# Side-chain swaps in a minibinder against an archaeal DUF2283 protein

An aspartate on a β-strand, approached by a binder strand, loop and helix together, marked the site studied on this archaeal DUF2283 domain-containing protein. The binder was a 63-residue miniprotein.

Target sequence: MEIEYLNYDEQTDHLTIYKSEEKIVSNIDTGLAILSLNKRKEIVGIEFMGATQNFKVPLDILKNLQGCRVEMRYNPSTKILIINAILEYQHKESPIVCSYENFDMGNTAFTQKFACSIS

Starting binder: NITVFHVIALKPLTEERVLIYAKQFLFANLGKHVSLKEIKLFKKGKDYIFEYDGEEYLIEIEQ

All structures and changes in binding described here were computed, and none was measured in the laboratory.

In the starting model, the binder's first strand and the following loop paired with target V25, N27 and the aspartate, D29, through backbone hydrogen bonds. The binder's first helix presented R17 and Y21 to the same aspartate, while its far end lay against target Y5, Y18, K23 and I24. Each mutant was compared with the baseline, the best design up to that point. Swaps always refer to binder positions.

## L10M

The L10M mutant's predicted engagement with the target intensified. In the loop after the first strand, leucine had rested against target D29 and T30. Methionine kept the backbone hydrogen bond to D29 and the packing with T30, but no longer lay against D29. No new contact explained the gain, although a flexible, unbranched side chain may have fitted this spot more easily. L10M entered the baseline.

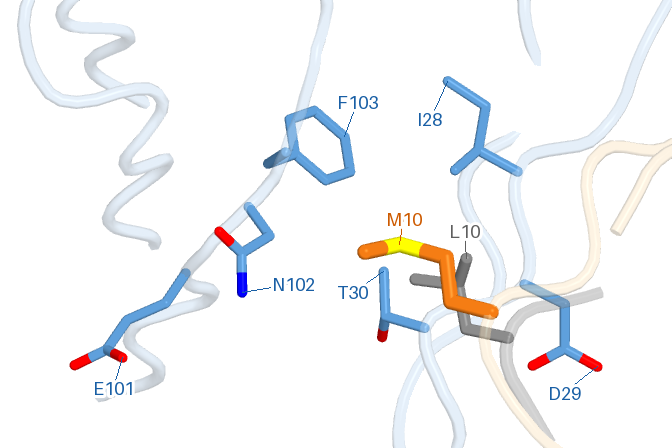
L10M near target I28, D29, T30 and F103, with the old side chain in gray, the new one in orange and target residues in blue. The close-ups each come from a single predicted structure, whose polar contacts are dashed; the description keeps to bonds found in a majority of the models.

## F5M/R17F

The modelled interaction between the target and F5M/R17F suffered severely, and the mutant could not be placed reliably. Binder F5 had covered the target stretch from I24 to N27. R17, on the helix, had formed a salt bridge with target D29, hydrogen-bonded to the G31 backbone and touched M49. Phenylalanine can supply neither polar bond, but the loss could not be divided between the swaps. The baseline stood.

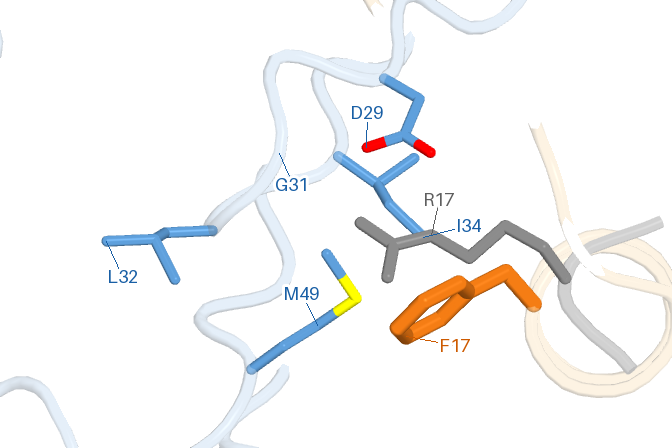
R17F with target D29, G31, L32, I34 and M49.

## Y21Q/L30F

On this prediction, Y21Q/L30F made binding stronger. Binder Y21 had hydrogen-bonded to target D29 and leaned on I34. Glutamine, whose amide both donates and accepts hydrogen bonds, kept these contacts and also bonded to target N27. Elsewhere, binder H6, L13 and I20 gained contact with target S26, D29 and M49, respectively, while V7 drew back from target N27.

Neither residue at position 30 touched the target consistently, so glutamine was the likelier contributor, though it was not tested alone. Both swaps were carried forward.

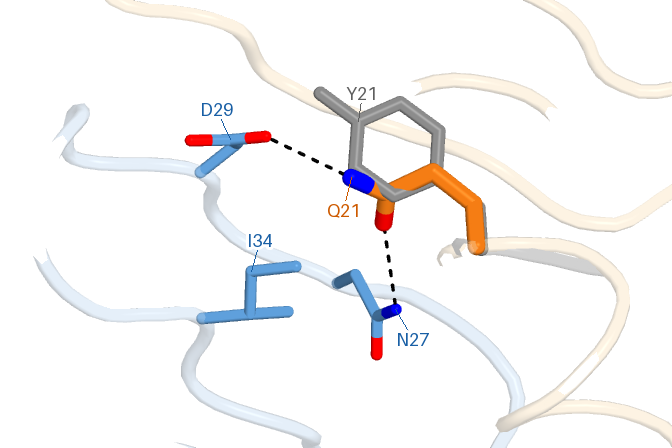
Y21Q with target N27, D29 and I34.

## V7T/Q24T

The V7T/Q24T mutant's engagement with the target likely faded. Valine and threonine at strand position 7 both only grazed target N27. In the baseline, the helix residue Q24 lay loosely among target T16, Y18, I24, N27, S36 and E47, whereas the shorter threonine settled against Y18. Packing was lost between binder H6 and target S26, and between binder Q21 and target I34, which may have outweighed that contact. Neither swap was kept.

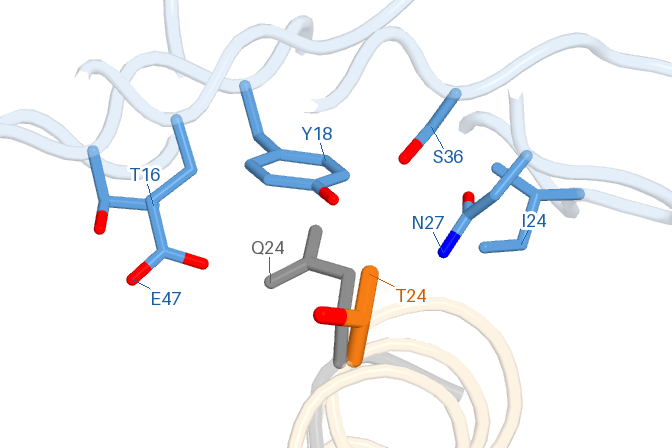
Q24T with target T16, Y18, I24, N27, S36 and E47.

## A28S

The computed interaction between the target and A28S suffered. Near the end of the binder helix, alanine had fitted against target Y18 and I24. Serine retained both contacts and added a hydrogen bond to the target E22 backbone. That bond may not have repaid the cost of taking a hydroxyl out of water and into a tight space. Alanine stayed in the baseline.

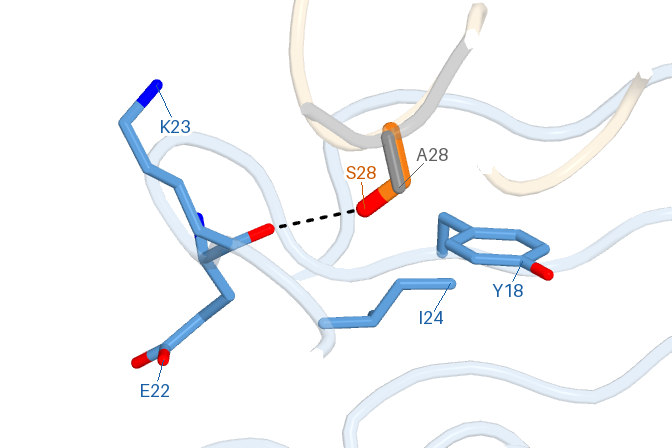
A28S with target Y18, E22, K23 and I24.

## A28E

A28E was predicted to make binding much weaker. Glutamate touched target Y18 and I24, as alanine had, and added hydrogen bonds involving Y18 and S36. Extra bonds again brought no benefit. The steeper decline than with serine suggested that a larger, charged group was still harder to accommodate here. The swap was dropped.

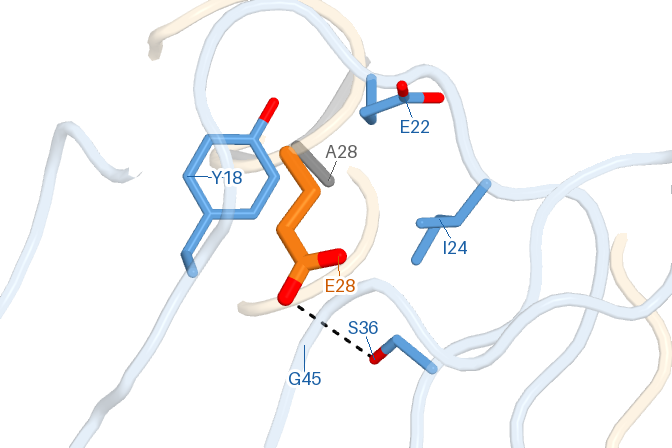
A28E with target Y18, E22, I24, S36 and G45.

## I8K/Q24R/A28G

Predicted engagement with the target intensified for I8K/Q24R/A28G. Arginine at position 24 replaced glutamine's loose contacts with packing and a salt bridge to target E47. Glycine at position 28 only brushed target Y18, I24 and their neighbors, while the adjacent binder F27 gained contact with target I3. Lysine at position 8 gave up isoleucine's packing with target I28 but preserved the backbone bonds to N27 and D29.

The new charge pair and extra room at the helix end were both plausible causes, and no swap was isolated. All three joined the baseline.

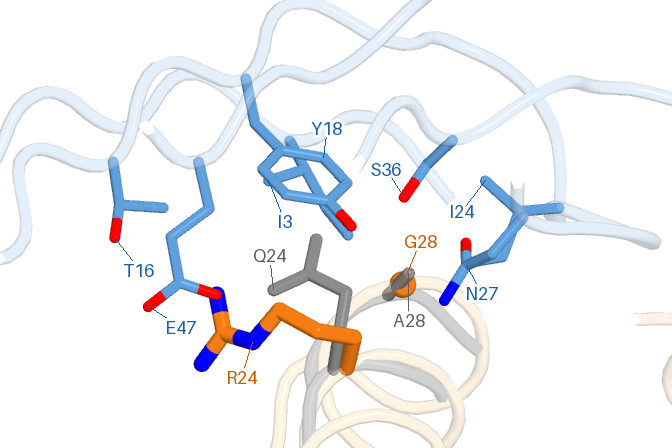
Q24R and A28G with target I3, Y18, I24, N27 and E47.

## A9L/R17L

The predicted interaction with A9L/R17L suffered heavily. Leucine at strand position 9 pressed against target D29, which alanine had only skimmed. Leucine at position 17 lost arginine's salt bridge to D29 and its contacts with target G31 and M49. Binder M10, which by then reached target F103, lost that contact, and L13 and I20 also disengaged. New packing by binder K8 and N29 did not compensate. Surrounding a carboxylate with hydrocarbon while removing its positive partner was probably costly, and the baseline was retained.

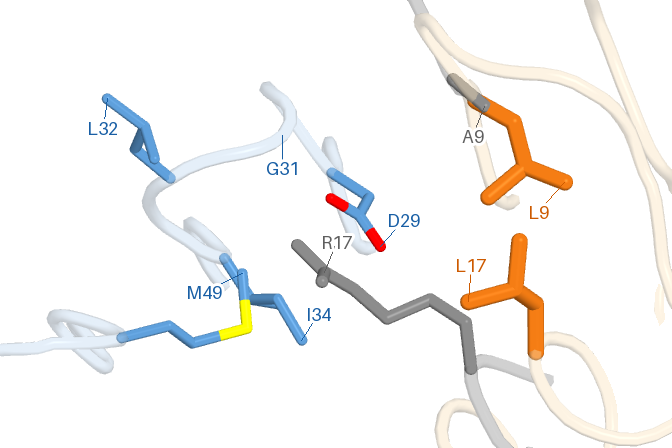
R17L and A9L with target D29, G31, I34 and M49.

## A9N

According to the model, A9N made binding far weaker. Asparagine, like alanine, made only glancing contact with target D29. Binder L13 lost its packing with D29, while K11 and R17 gained contact with target G31. These modest shifts did not explain so large an effect, although asparagine's low preference for β-strands may have contributed. Alanine was kept.

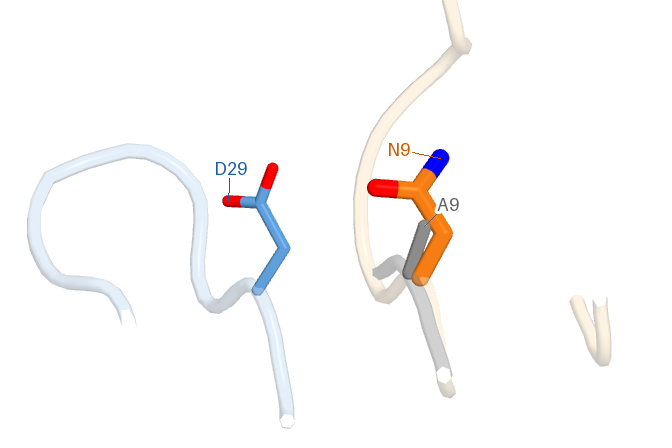
A9N beside target D29.

## M10Y/R24K/F27K

The M10Y/R24K/F27K mutant's modelled engagement faded sharply. Lysine at position 24 preserved the salt bridge to target E47 and also touched I34. Tyrosine at position 10 kept the contacts with target D29 and T30, but exchanged packing with F103 for a hydrogen bond to the E101 backbone. Binder F27 had spanned target I3, Y5 and Y18, of which lysine reached only Y5. The loss of nonpolar contact at positions 10 and 27 thus seemed the likelier cause. None of the swaps was adopted.

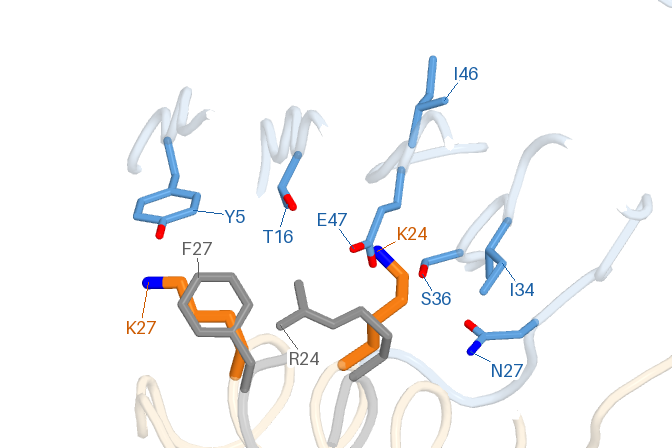
R24K and F27K with target Y5, T16, I34 and E47.

## F5K/H6I

The computed interaction between the target and F5K/H6I suffered greatly, with no dependable bound arrangement emerging. In the baseline, binder F5 lay across target I24 to N27, while H6 touched S26 and made backbone bonds to V25 and N27. Isoleucine can in principle make the same backbone bonds, whereas lysine lacks a broad nonpolar face. That pointed toward position 5, though without proof. The baseline was unchanged.

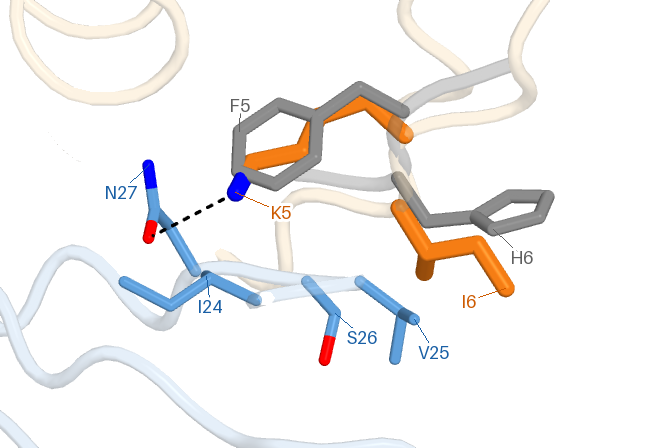
F5K and H6I with target I24, V25, S26 and N27.

## F5A/H6F/F30L

On this prediction, F5A/H6F/F30L made binding much weaker. Phenylalanine at position 6 reproduced histidine's contacts, and leucine at position 30 remained as marginal to target M1 as phenylalanine had been. Alanine at position 5, however, reduced the broad cover over target I24 to N27 to a slight touch on V25. Binder F25 gained contact with V25 and G28 made a backbone bond to target I24, apparently without making up for the missing ring. The mutant was set aside.

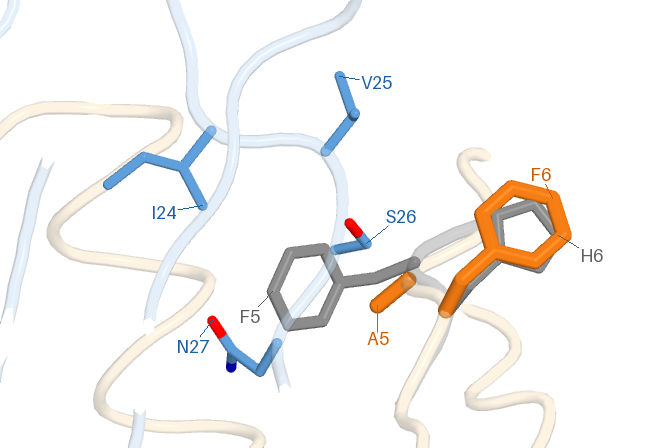
H6F and F5A with target I24, V25, S26 and N27.

## M10L/F27Y

The M10L/F27Y mutant's engagement with the target likely faded a great deal. Restoring leucine at position 10 removed the contact with target F103, and tyrosine at position 27 held target Y5 and Y18 but not I3. Binder R17 and N29 gained contacts with target G31 and K23, respectively. Although both swaps were conservative, each gave up a hydrophobic partner, suggesting that exact shape mattered at one or both positions. M10 and F27 were retained.

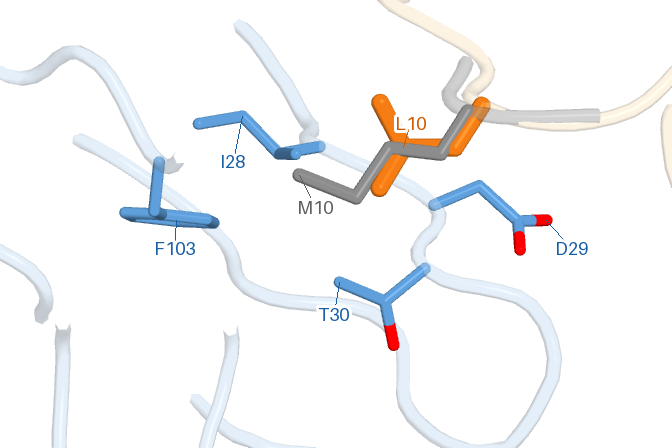
M10L with target I28, D29, T30 and F103.

## K8N

The predicted interaction between the target and K8N was essentially unaffected. Lysine and asparagine made the same backbone hydrogen bonds to target N27 and D29. This strand position appeared to work mainly through its main chain, with little need for a positive charge. Lysine stayed in the baseline.

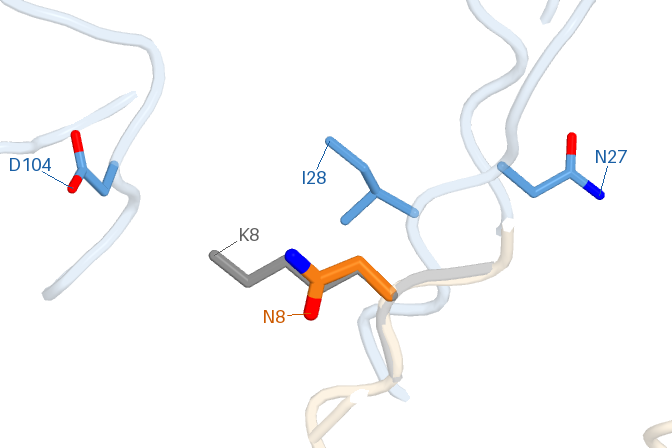
K8N with target N27, I28 and D104.

## L13H/F27Q

L13H/F27Q was expected to make binding far weaker. Histidine at loop position 13 had no stable contact with the target, whereas leucine had rested on D29. Glutamine at position 27 kept target Y5 but lost I3 and Y18, as lysine had. Binder M10, R17 and R24 picked up contacts with target I28, G31 and T16, respectively. Either lost hydrophobic side chain could have accounted for the decline, and neither swap was carried forward.

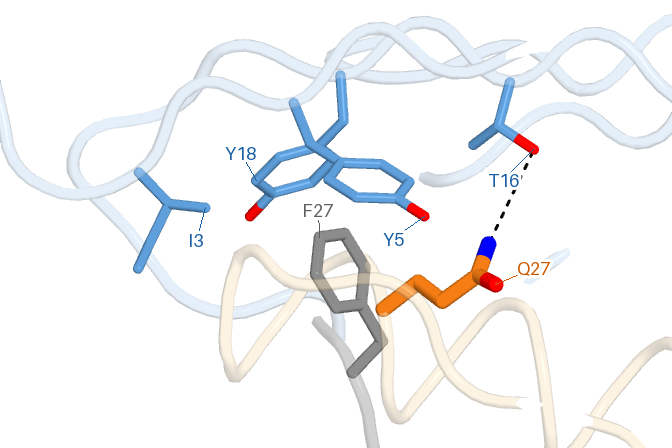
F27Q with target I3, Y5, T16 and Y18.

## A9S/K11F/F30R

Computed engagement with the target faded for A9S/K11F/F30R. Serine at position 9 stayed at the fringe of target D29. Phenylalanine at loop position 11 spread over target D29, T30 and G31, where lysine had only brushed G31, and binder G28 gained a backbone bond to target I24. However, arginine at position 30 came close to target K23, a potentially repulsive pairing. Binder F5 also lost target I24, and L13 lost D29. These costs may have outweighed the additions, and the baseline held.

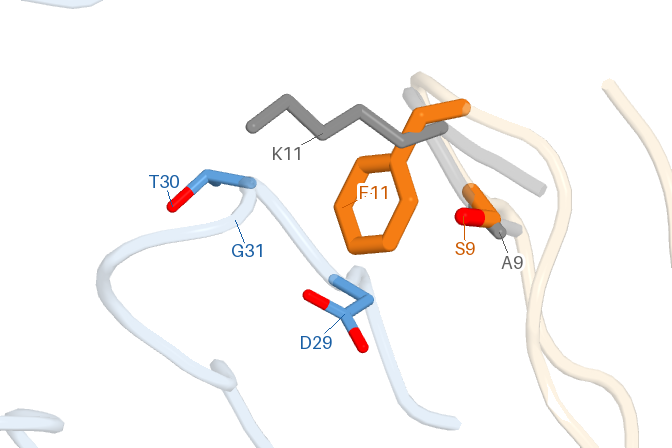
K11F and A9S with target D29, T30 and G31.

## G28T/F30Y

The modelled interaction between the target and G28T/F30Y suffered markedly. Tyrosine at position 30, like phenylalanine, hardly reached target M1. Threonine at position 28 pressed against target I3, Y18 and I24, which glycine had only skirted, and binder H33 lost contact with target Y5. Together with the serine and glutamate results, this suggested little room for a polar or branched side chain at position 28. Both swaps were discarded.

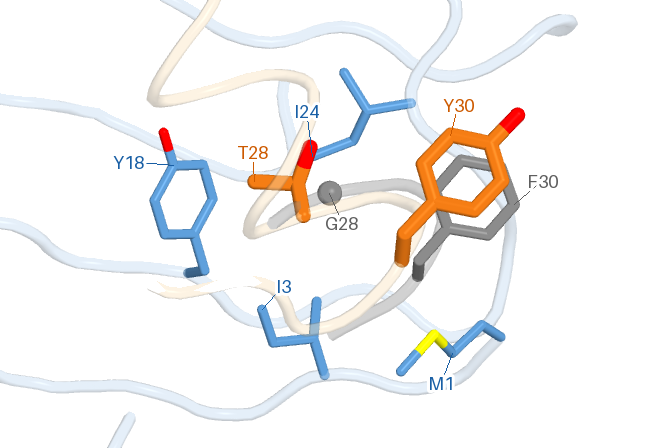
G28T and F30Y with target M1, I3, Y18 and I24.

## The resulting design and the target's preferences

The best design carried I8K/L10M/Y21Q/Q24R/A28G/L30F. It was predicted to bind far better than the starting binder, and its interface was modelled with confidence.

Final binder: NITVFHVKAMKPLTEERVLIQAKRFLFGNFGKHVSLKEIKLFKKGKDYIFEYDGEEYLIEIEQ

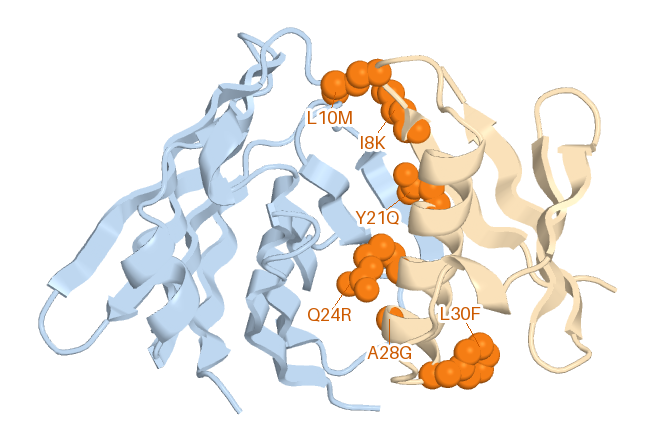
The final complex, with the target in pale blue, the binder in pale orange and side chains that differ from the start as orange spheres.

The predictions favored a binder whose backbone paired with target V25, N27 and D29 through positions 6, 8 and 10, with some side-chain freedom at position 8. Along the helix they favored polar partners: R17 for target D29, Q21 for target N27 and D29, and a long, positive side chain at position 24 for target E47. Hydrophobic support came from binder F5 over target I24 to N27, F27 against I3, Y5 and Y18, M10 against T30 and F103, and L13 and I20 beside D29 and M49. Many of these preferences were inferred from combined swaps.

Positions 9 and 28 fared best when small, with alanine at 9 and glycine or alanine at 28. The predictions argued against replacing either anchoring phenylalanine, exchanging R17 for a hydrophobic residue and, more tentatively, placing a positive charge near target K23. They also disfavored polar side chains at position 28, even where these added hydrogen bonds.